Mutating a nanobody against a KEOPS complex subunit

The surface this nanobody covers, on a KEOPS complex subunit from Methanothrix, combines an exposed beta strand, a hydrophobic helix face and a small acidic patch. The nanobody's CDR3 loop runs along the strand and reaches the helix, while CDR2 lies by the acidic patch.

Target sequence: MIYVKLIFSGSDVQEISKALEPDNLPSMNVSVQDDELIIELRAERIGTVLSTVDDLLMNIKVAEEAIGSSEV

Starting nanobody: QVQLQESGGGLVQAGGSLRLSCTTSGFTLSNYGLSWFRQAPGEEREFVGAIVGSKGRTDYADSVEGRFTISRDNAKNTFYLQMNSLKTEDTAVYYCARSPRRGIILTLPLLLDVWGQGTQVTVSS

In silico complex, binder last:
């Protein structure tokens, strides 16, 4: 079992968390504390971890860009 | 060019304290997640703790929680690991590392993009 924690610090982490919800996996624990998005995941294989993290980083980027495009 | 350099390692008695420094160059320190890892002989590198964000949120491995503290000095391009109440099992080479993207900490060593060369910490009984 491989454990990984990802902590993202940025603006609008609540909105980013909501944008991620449709793609969240049962093996993930997602929370928000003090303007930080915390994602914990466990998987049996390193390949699953790498692909899941890659998808998370892309989805965070997309969410940030969507929020940024709506600001003045 | 991005660089990280650890210093401050050495020999210390159990129960003692030691402060490690990681001097950085080539990037804005406060923008990145910055981590400490350690590796004992024959073991894989393990996460010790990290600092991220403008408010300096820290996260620690359970084995060091309450004993180790991470801080940073943006003016000196340096972040630190203060180690208190040291135990013989804390003996390892300590590495500082940077996350591949701004604002993110990752606790799996394979995911980090820049590493220092390491500094030896030896805790004697």
């Amino acid at each position: 079992m491989i454990y990984v924690k990802l902590i993202f610090s940025g603006s609008d982490v609540q909105e980013i968390s909501k944008a991620l919800e449709p793609d969240n996996l049962p093996s993930m624990n997602v929370s928000v504390q003090d303007d930080e998005l915390i994602i914990e995941l466990r998987a049996e294989r390193i390949g699953t971890v790498l692909s899941t993290v890659d998808d998370l980083l892309m989805n965070i980027k997309v969410a940030e860009e969507a929020i940024g495009s709506s600001e003045v | 060019q991005v660089q990280l350099q650890e210093s401050g390692g050495g020999l210390v008695q159990a129960g003692g304290s030691l402060r490690l420094s990681c001097t950085t160059s080539g990037f804005t320190l406060s923008n990145y997640g910055l981590s400490w890892f350690r590796q004992a002989p024959g073991e894989e590198r393990e996460f010790v703790g990290a600092i991220v964000g403008s408010k300096g949120r820290t996260d620690y491995a359970d084995s060091v929680e309450g004993r180790f503290t991470i801080s940073r000095d943006n003016a000196k391009n340096t972040f630190y690991l203060q180690m208190n109440s040291l135990k013989t099992e804390d003996t390892a080479v300590y590495y500082c590392a940077r996350s591949p993207r701004r604002g993110i900490i990752l606790t799996l060593p394979l995911l980090l993009d820049v590493w220092g060369q390491g500094t030896q910490v030896t805790v004697s009984s």

All structures and outcomes here are computed predictions, untested by experiment. Residues are numbered sequentially along each chain, not by an antibody scheme. In each round, a script mutates the best nanobody so far, called the template.

What does Lys55Glu + Leu106Phe do, when the lysine forms a salt bridge with target Asp35 and the leucine rests against target Leu6? It brings a large predicted loss, and the nanobody can no longer be placed reliably. Glutamate may be repelled by the acidic patch, or phenylalanine may be too bulky, but the pair cannot separate these effects.

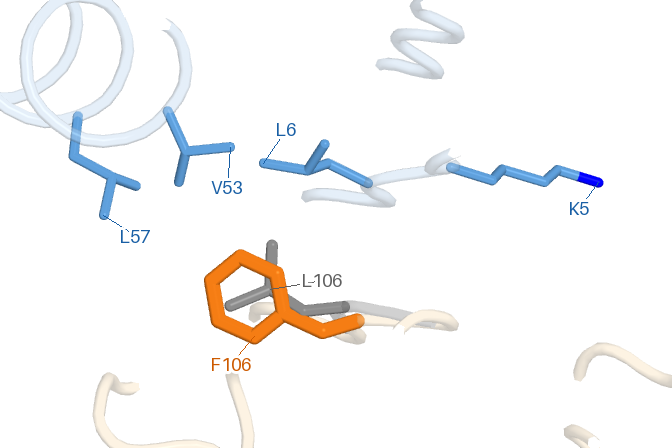
Leu106Phe near target Lys5, Leu6, Val53 and Leu57, with the old side chain gray, the new one orange and target residues blue. Here and below, any dashes link polar atoms that lie close in one sampled model; only those that persist from model to model count as bonds in the text.

What about Gly103Asn, at a glycine whose backbone hydrogen bonds to that of target Ser9? Predicted binding is greatly improved, and this becomes the template. Asparagine keeps the bond and adds packing against target Phe8, although binder Arg101 loses a hydrogen bond to the backbone of target Leu57. The new side chain probably fills space that glycine leaves empty.

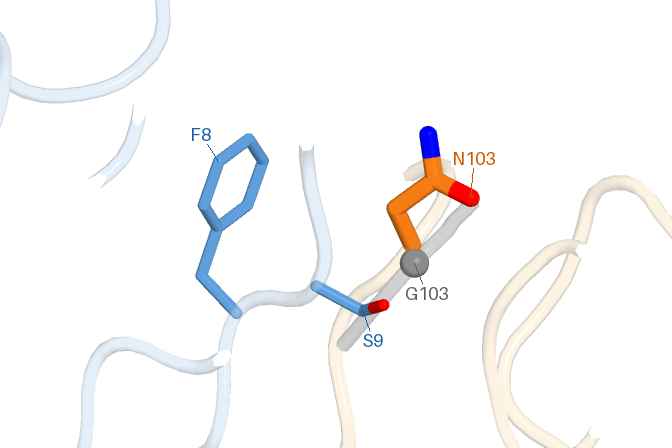
Gly103Asn with target Phe8 and Ser9.

How does Leu111Tyr fare, replacing a leucine that touches Leu50 and Val53 on the target helix? It is expected to reduce affinity. Tyrosine keeps both contacts, reaches target Leu57, and hydrogen bonds to target Asp54 and the Leu50 backbone. However, binder Ile105 stops packing against target Ile7, so accommodating the ring may disturb the loop elsewhere.

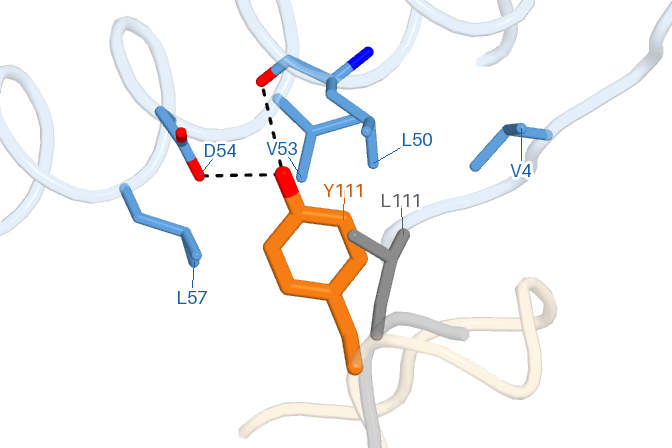
Leu111Tyr among target Val4, Leu50, Val53, Asp54 and Leu57.

Does Lys55Arg make a difference at the salt bridge with target Asp35? Predicted binding is essentially unchanged, and the template keeps lysine. Arginine forms the same bridge, suggesting that either positive side chain serves.

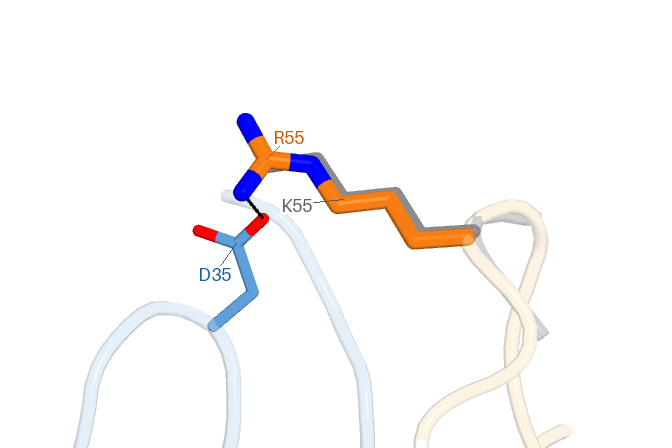
Lys55Arg beside target Asp35.

What follows from Arg101Glu + Ile105Val, where arginine leans on target Leu57 and isoleucine meets target Ile7 through packing and a backbone hydrogen bond? The result is a predicted gain, and both mutations are carried forward. Those contacts persist, and Glu101 adds a salt bridge to target Lys61, while binder Lys55 loses its own. The new charge pair may help, but so may the smaller valine, and neither is tested alone.

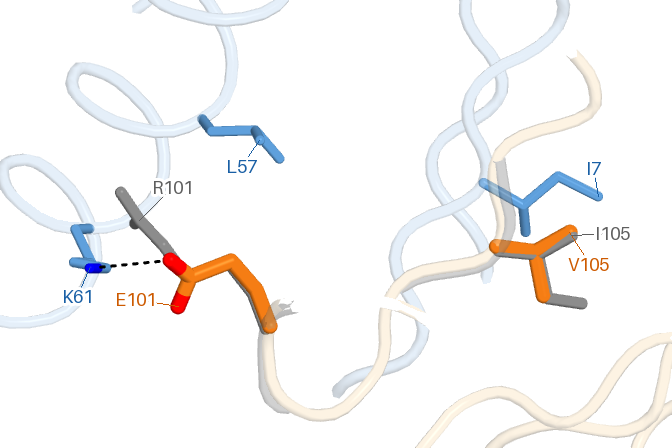
Arg101Glu + Ile105Val with target Ile7, Leu57 and Lys61.

What does Leu111Tyr do on this updated template, where the leucine still contacts target Leu50 and Val53? Predicted binding is again reduced. This time tyrosine touches only target Leu57. Binder Glu101 and Val105 lose their packing, though Lys55 regains its bridge and Leu106 reaches target Val53. Once more, the ring seems to unsettle its neighbors.

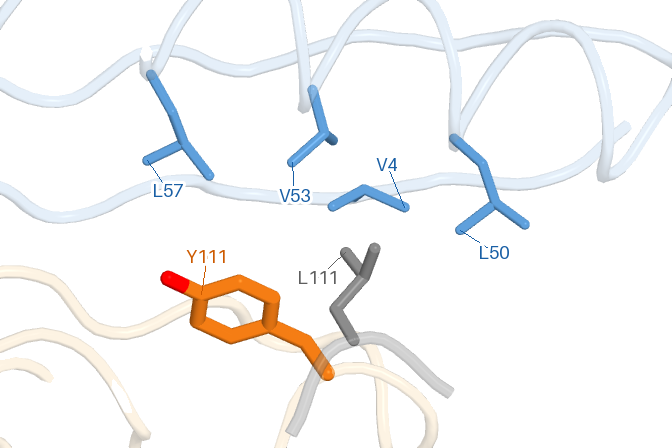
Leu111Tyr with target Val4, Leu50, Val53 and Leu57.

Binder Arg57 forms salt bridges with target Asp34 and Asp35 and lies against Asp34 and Glu36, so what comes of Arg57Phe? It is expected to enhance affinity, and it joins the template. The ring sits against target Ile7 and Glu36, and binder Lys55 recovers its bridge to target Asp35. Covering the hydrophobic isoleucine may be worth more than arginine's charge pairs, which must compete with water.

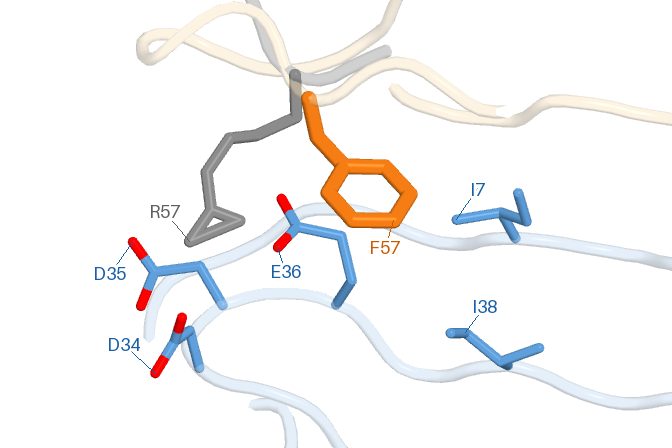
Arg57Phe among target Ile7, Asp34, Asp35, Glu36 and Ile38.

What happens with Leu106Asp, at the leucine resting on target Leu6? Predicted binding falls sharply. Aspartate finds no consistent partner, and the nanobody adopts a different pose, probably because burying a charge against a hydrophobic surface is costly.

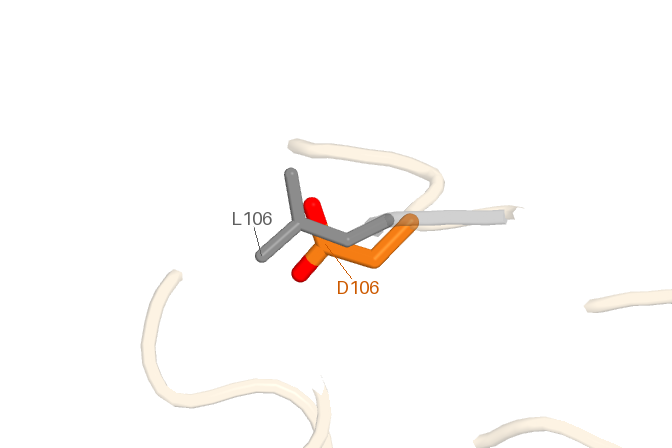
Leu106Asp, with the template overlaid on the variant's pose.

How about Phe57Leu + Val105Leu, given that both old residues touch target Ile7 and the phenylalanine also touches target Glu36? Together they give a large predicted loss. Leu57 retains only the glutamate contact, while Leu105 keeps valine's packing and backbone bond. Losing the ring's cover is a plausible cause, though extra bulk at 105 could contribute.

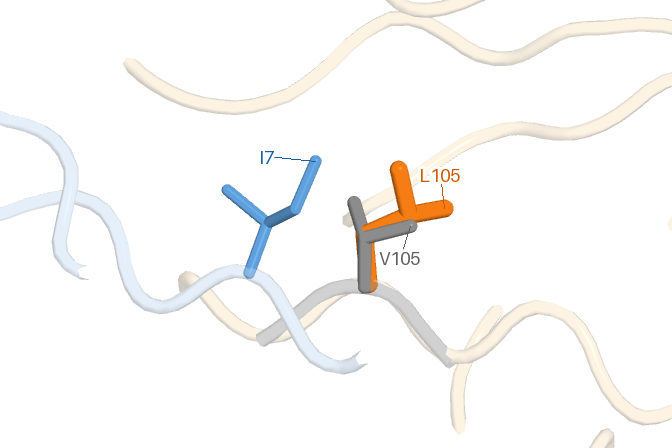
Val105Leu beside target Ile7.

What is the effect of Val52Tyr + Thr107Val, where valine touches target Ser9, and threonine packs against target Lys5 and bonds to its backbone through both main chain and hydroxyl? Predicted binding is greatly reduced, and no dependable pose emerges. Valine resembles threonine in shape but lacks the hydroxyl, while tyrosine may crowd position 52. Either could be responsible.

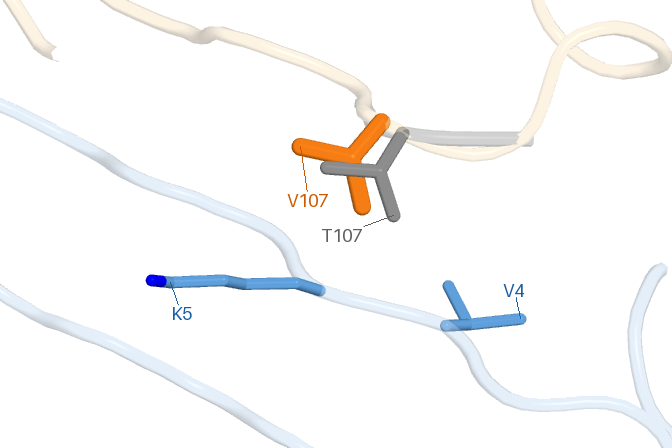
Thr107Val with target Val4 and Lys5.

Where does Leu111Gly lead, with the leucine now contacting target Val53? It leads to a large predicted loss. Glycine makes no lasting contact with the target, so it probably leaves the helix face uncovered and may also loosen the loop.

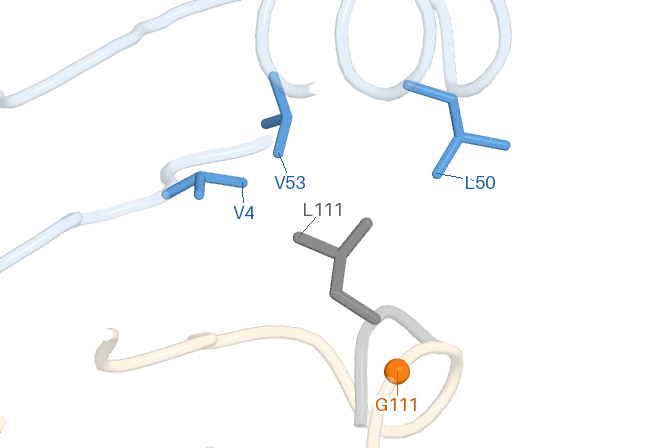
Leu111Gly near target Val4, Leu50 and Val53.

What does Thr107Tyr do at the threonine that bonds twice to target Lys5? It is expected to reduce affinity substantially. Tyrosine keeps the main-chain bond and spreads across target Lys5, Leu6 and Ile7, but the side-chain bond disappears, and binder Asp59, Val105 and Leu108 each lose packing. Its hydroxyl presumably sits too far out to replace threonine's.

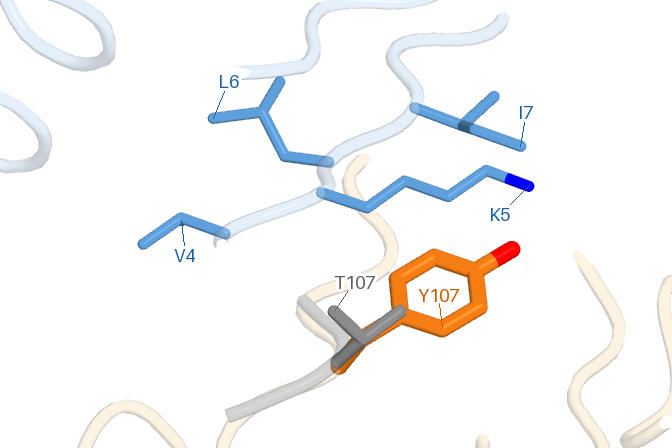
Thr107Tyr along target Val4, Lys5, Leu6 and Ile7.

And Thr107Leu, at that same partner of target Lys5? This too is a large predicted loss. Leucine preserves the packing and main-chain bond but has no hydroxyl. With no contacts lost elsewhere, this points more directly to threonine's side-chain hydrogen bond.

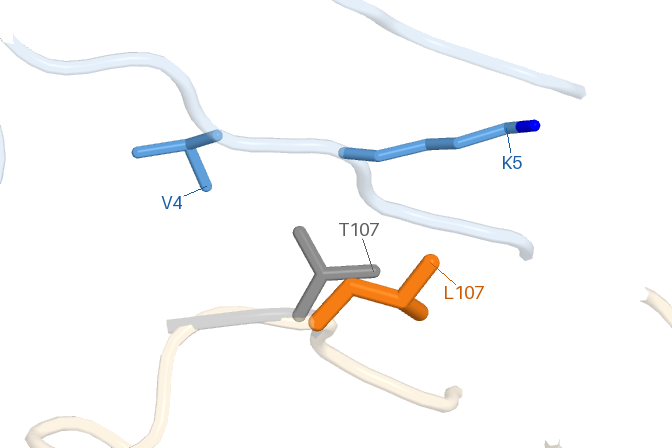
Thr107Leu with target Val4 and Lys5.

How does Leu111Ala compare with the leucine lying against target Val53? Predicted binding is much weaker, and the nanobody's placement becomes uncertain. That leaves no contacts to interpret, but a methyl group is probably too short to reach the helix.

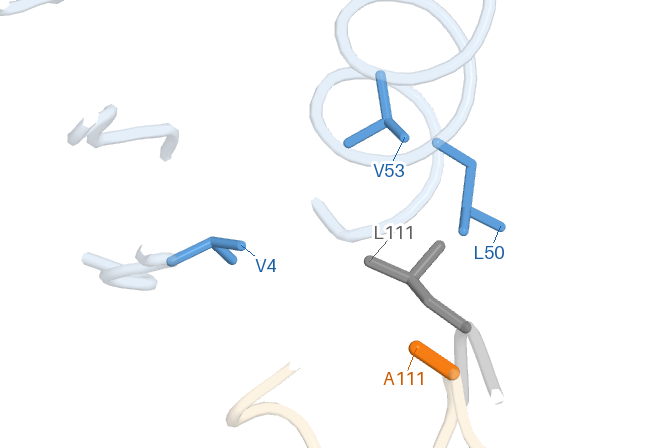
Leu111Ala near target Val4, Leu50 and Val53.

What results from Phe57Arg + Ile104Leu, when the ring covers target Ile7 and Glu36 and the isoleucine touches target Phe8 and Leu57? A large predicted loss follows. Arginine keeps target Glu36 and hydrogen bonds to target Gln33 but leaves Ile7, while leucine loses target Phe8. The first mutation undoes an earlier predicted gain, and the second may add to the cost.

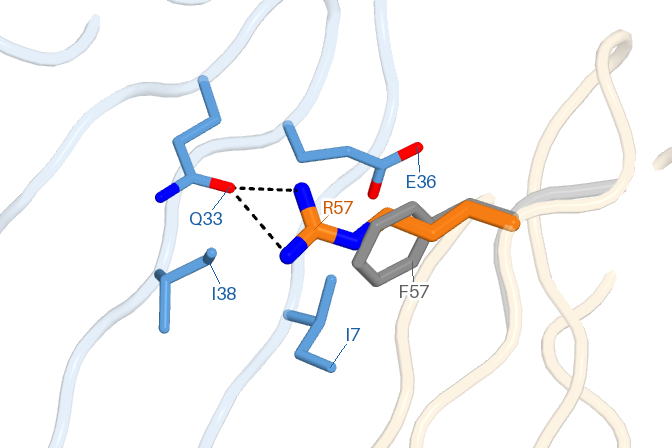
Phe57Arg among target Ile7, Gln33, Glu36 and Ile38.

What does Lys55Asn do at the lysine paired with target Asp35? Predicted binding is strongly reduced. Asparagine forms no salt bridge and only grazes target Ser9. Since arginine is tolerated here, a long, positive side chain seems important, even though one earlier template does without the bridge itself.

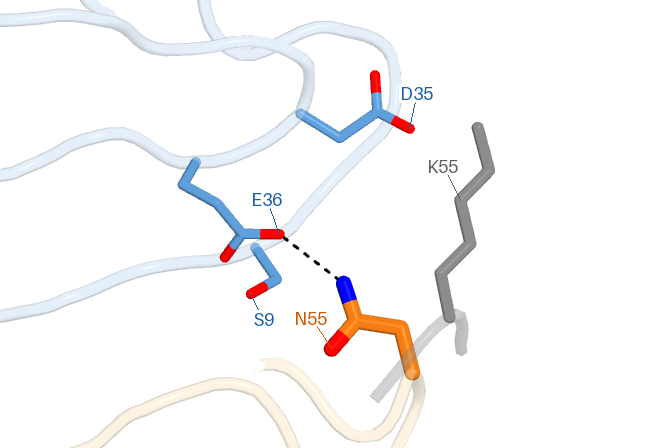
Lys55Asn with target Ser9, Asp35 and Glu36.

The best design overall carries Arg57Phe + Arg101Glu + Gly103Asn + Ile105Val. It shows a large predicted gain over the start, with a confidently modelled interface.

Final nanobody: QVQLQESGGGLVQAGGSLRLSCTTSGFTLSNYGLSWFRQAPGEEREFVGAIVGSKGFTDYADSVEGRFTISRDNAKNTFYLQMNSLKTEDTAVYYCARSPERNIVLTLPLLLDVWGQGTQVTVSS

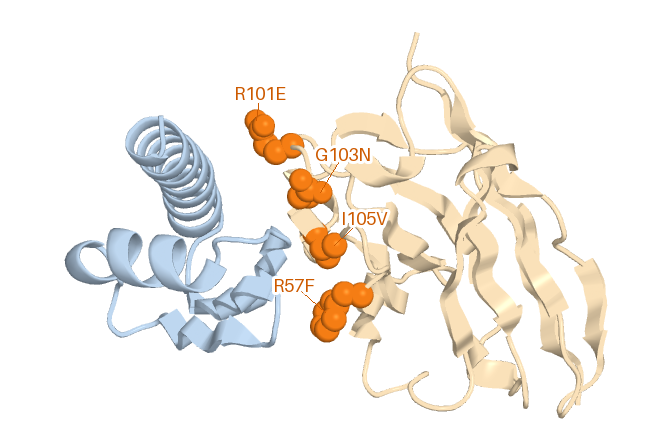
The final complex, with the target pale blue, the nanobody pale orange and the mutated side chains as orange spheres.

For this target, the predictions favor a CDR3 that pairs with the exposed strand, the backbones of binder positions 103, 105 and 107 bonding to target Ser9, Ile7 and Lys5. They prefer asparagine to glycine at 103, against target Phe8, and threonine at 107, where a short hydroxyl reaches the target backbone. Binder Ile104, Val105, Leu106, Leu108, Leu110 and Leu111 supply hydrophobic packing across strand and helix, although 108 and 110 are never varied. Glu101 is accepted, but its salt bridge is absent from the final model.

In CDR2, the predictions favor a long, positive side chain at 55 facing target Asp35 and an aromatic ring at 57 over target Ile7, alongside binder Asp59 paired with target Lys5. They argue against a negative charge at 106, removing the positive charge at 55, replacing threonine at 107, and anything much smaller or larger than leucine at 111. Extra contacts from a bulky residue are best judged by what they cost the rest of the loop.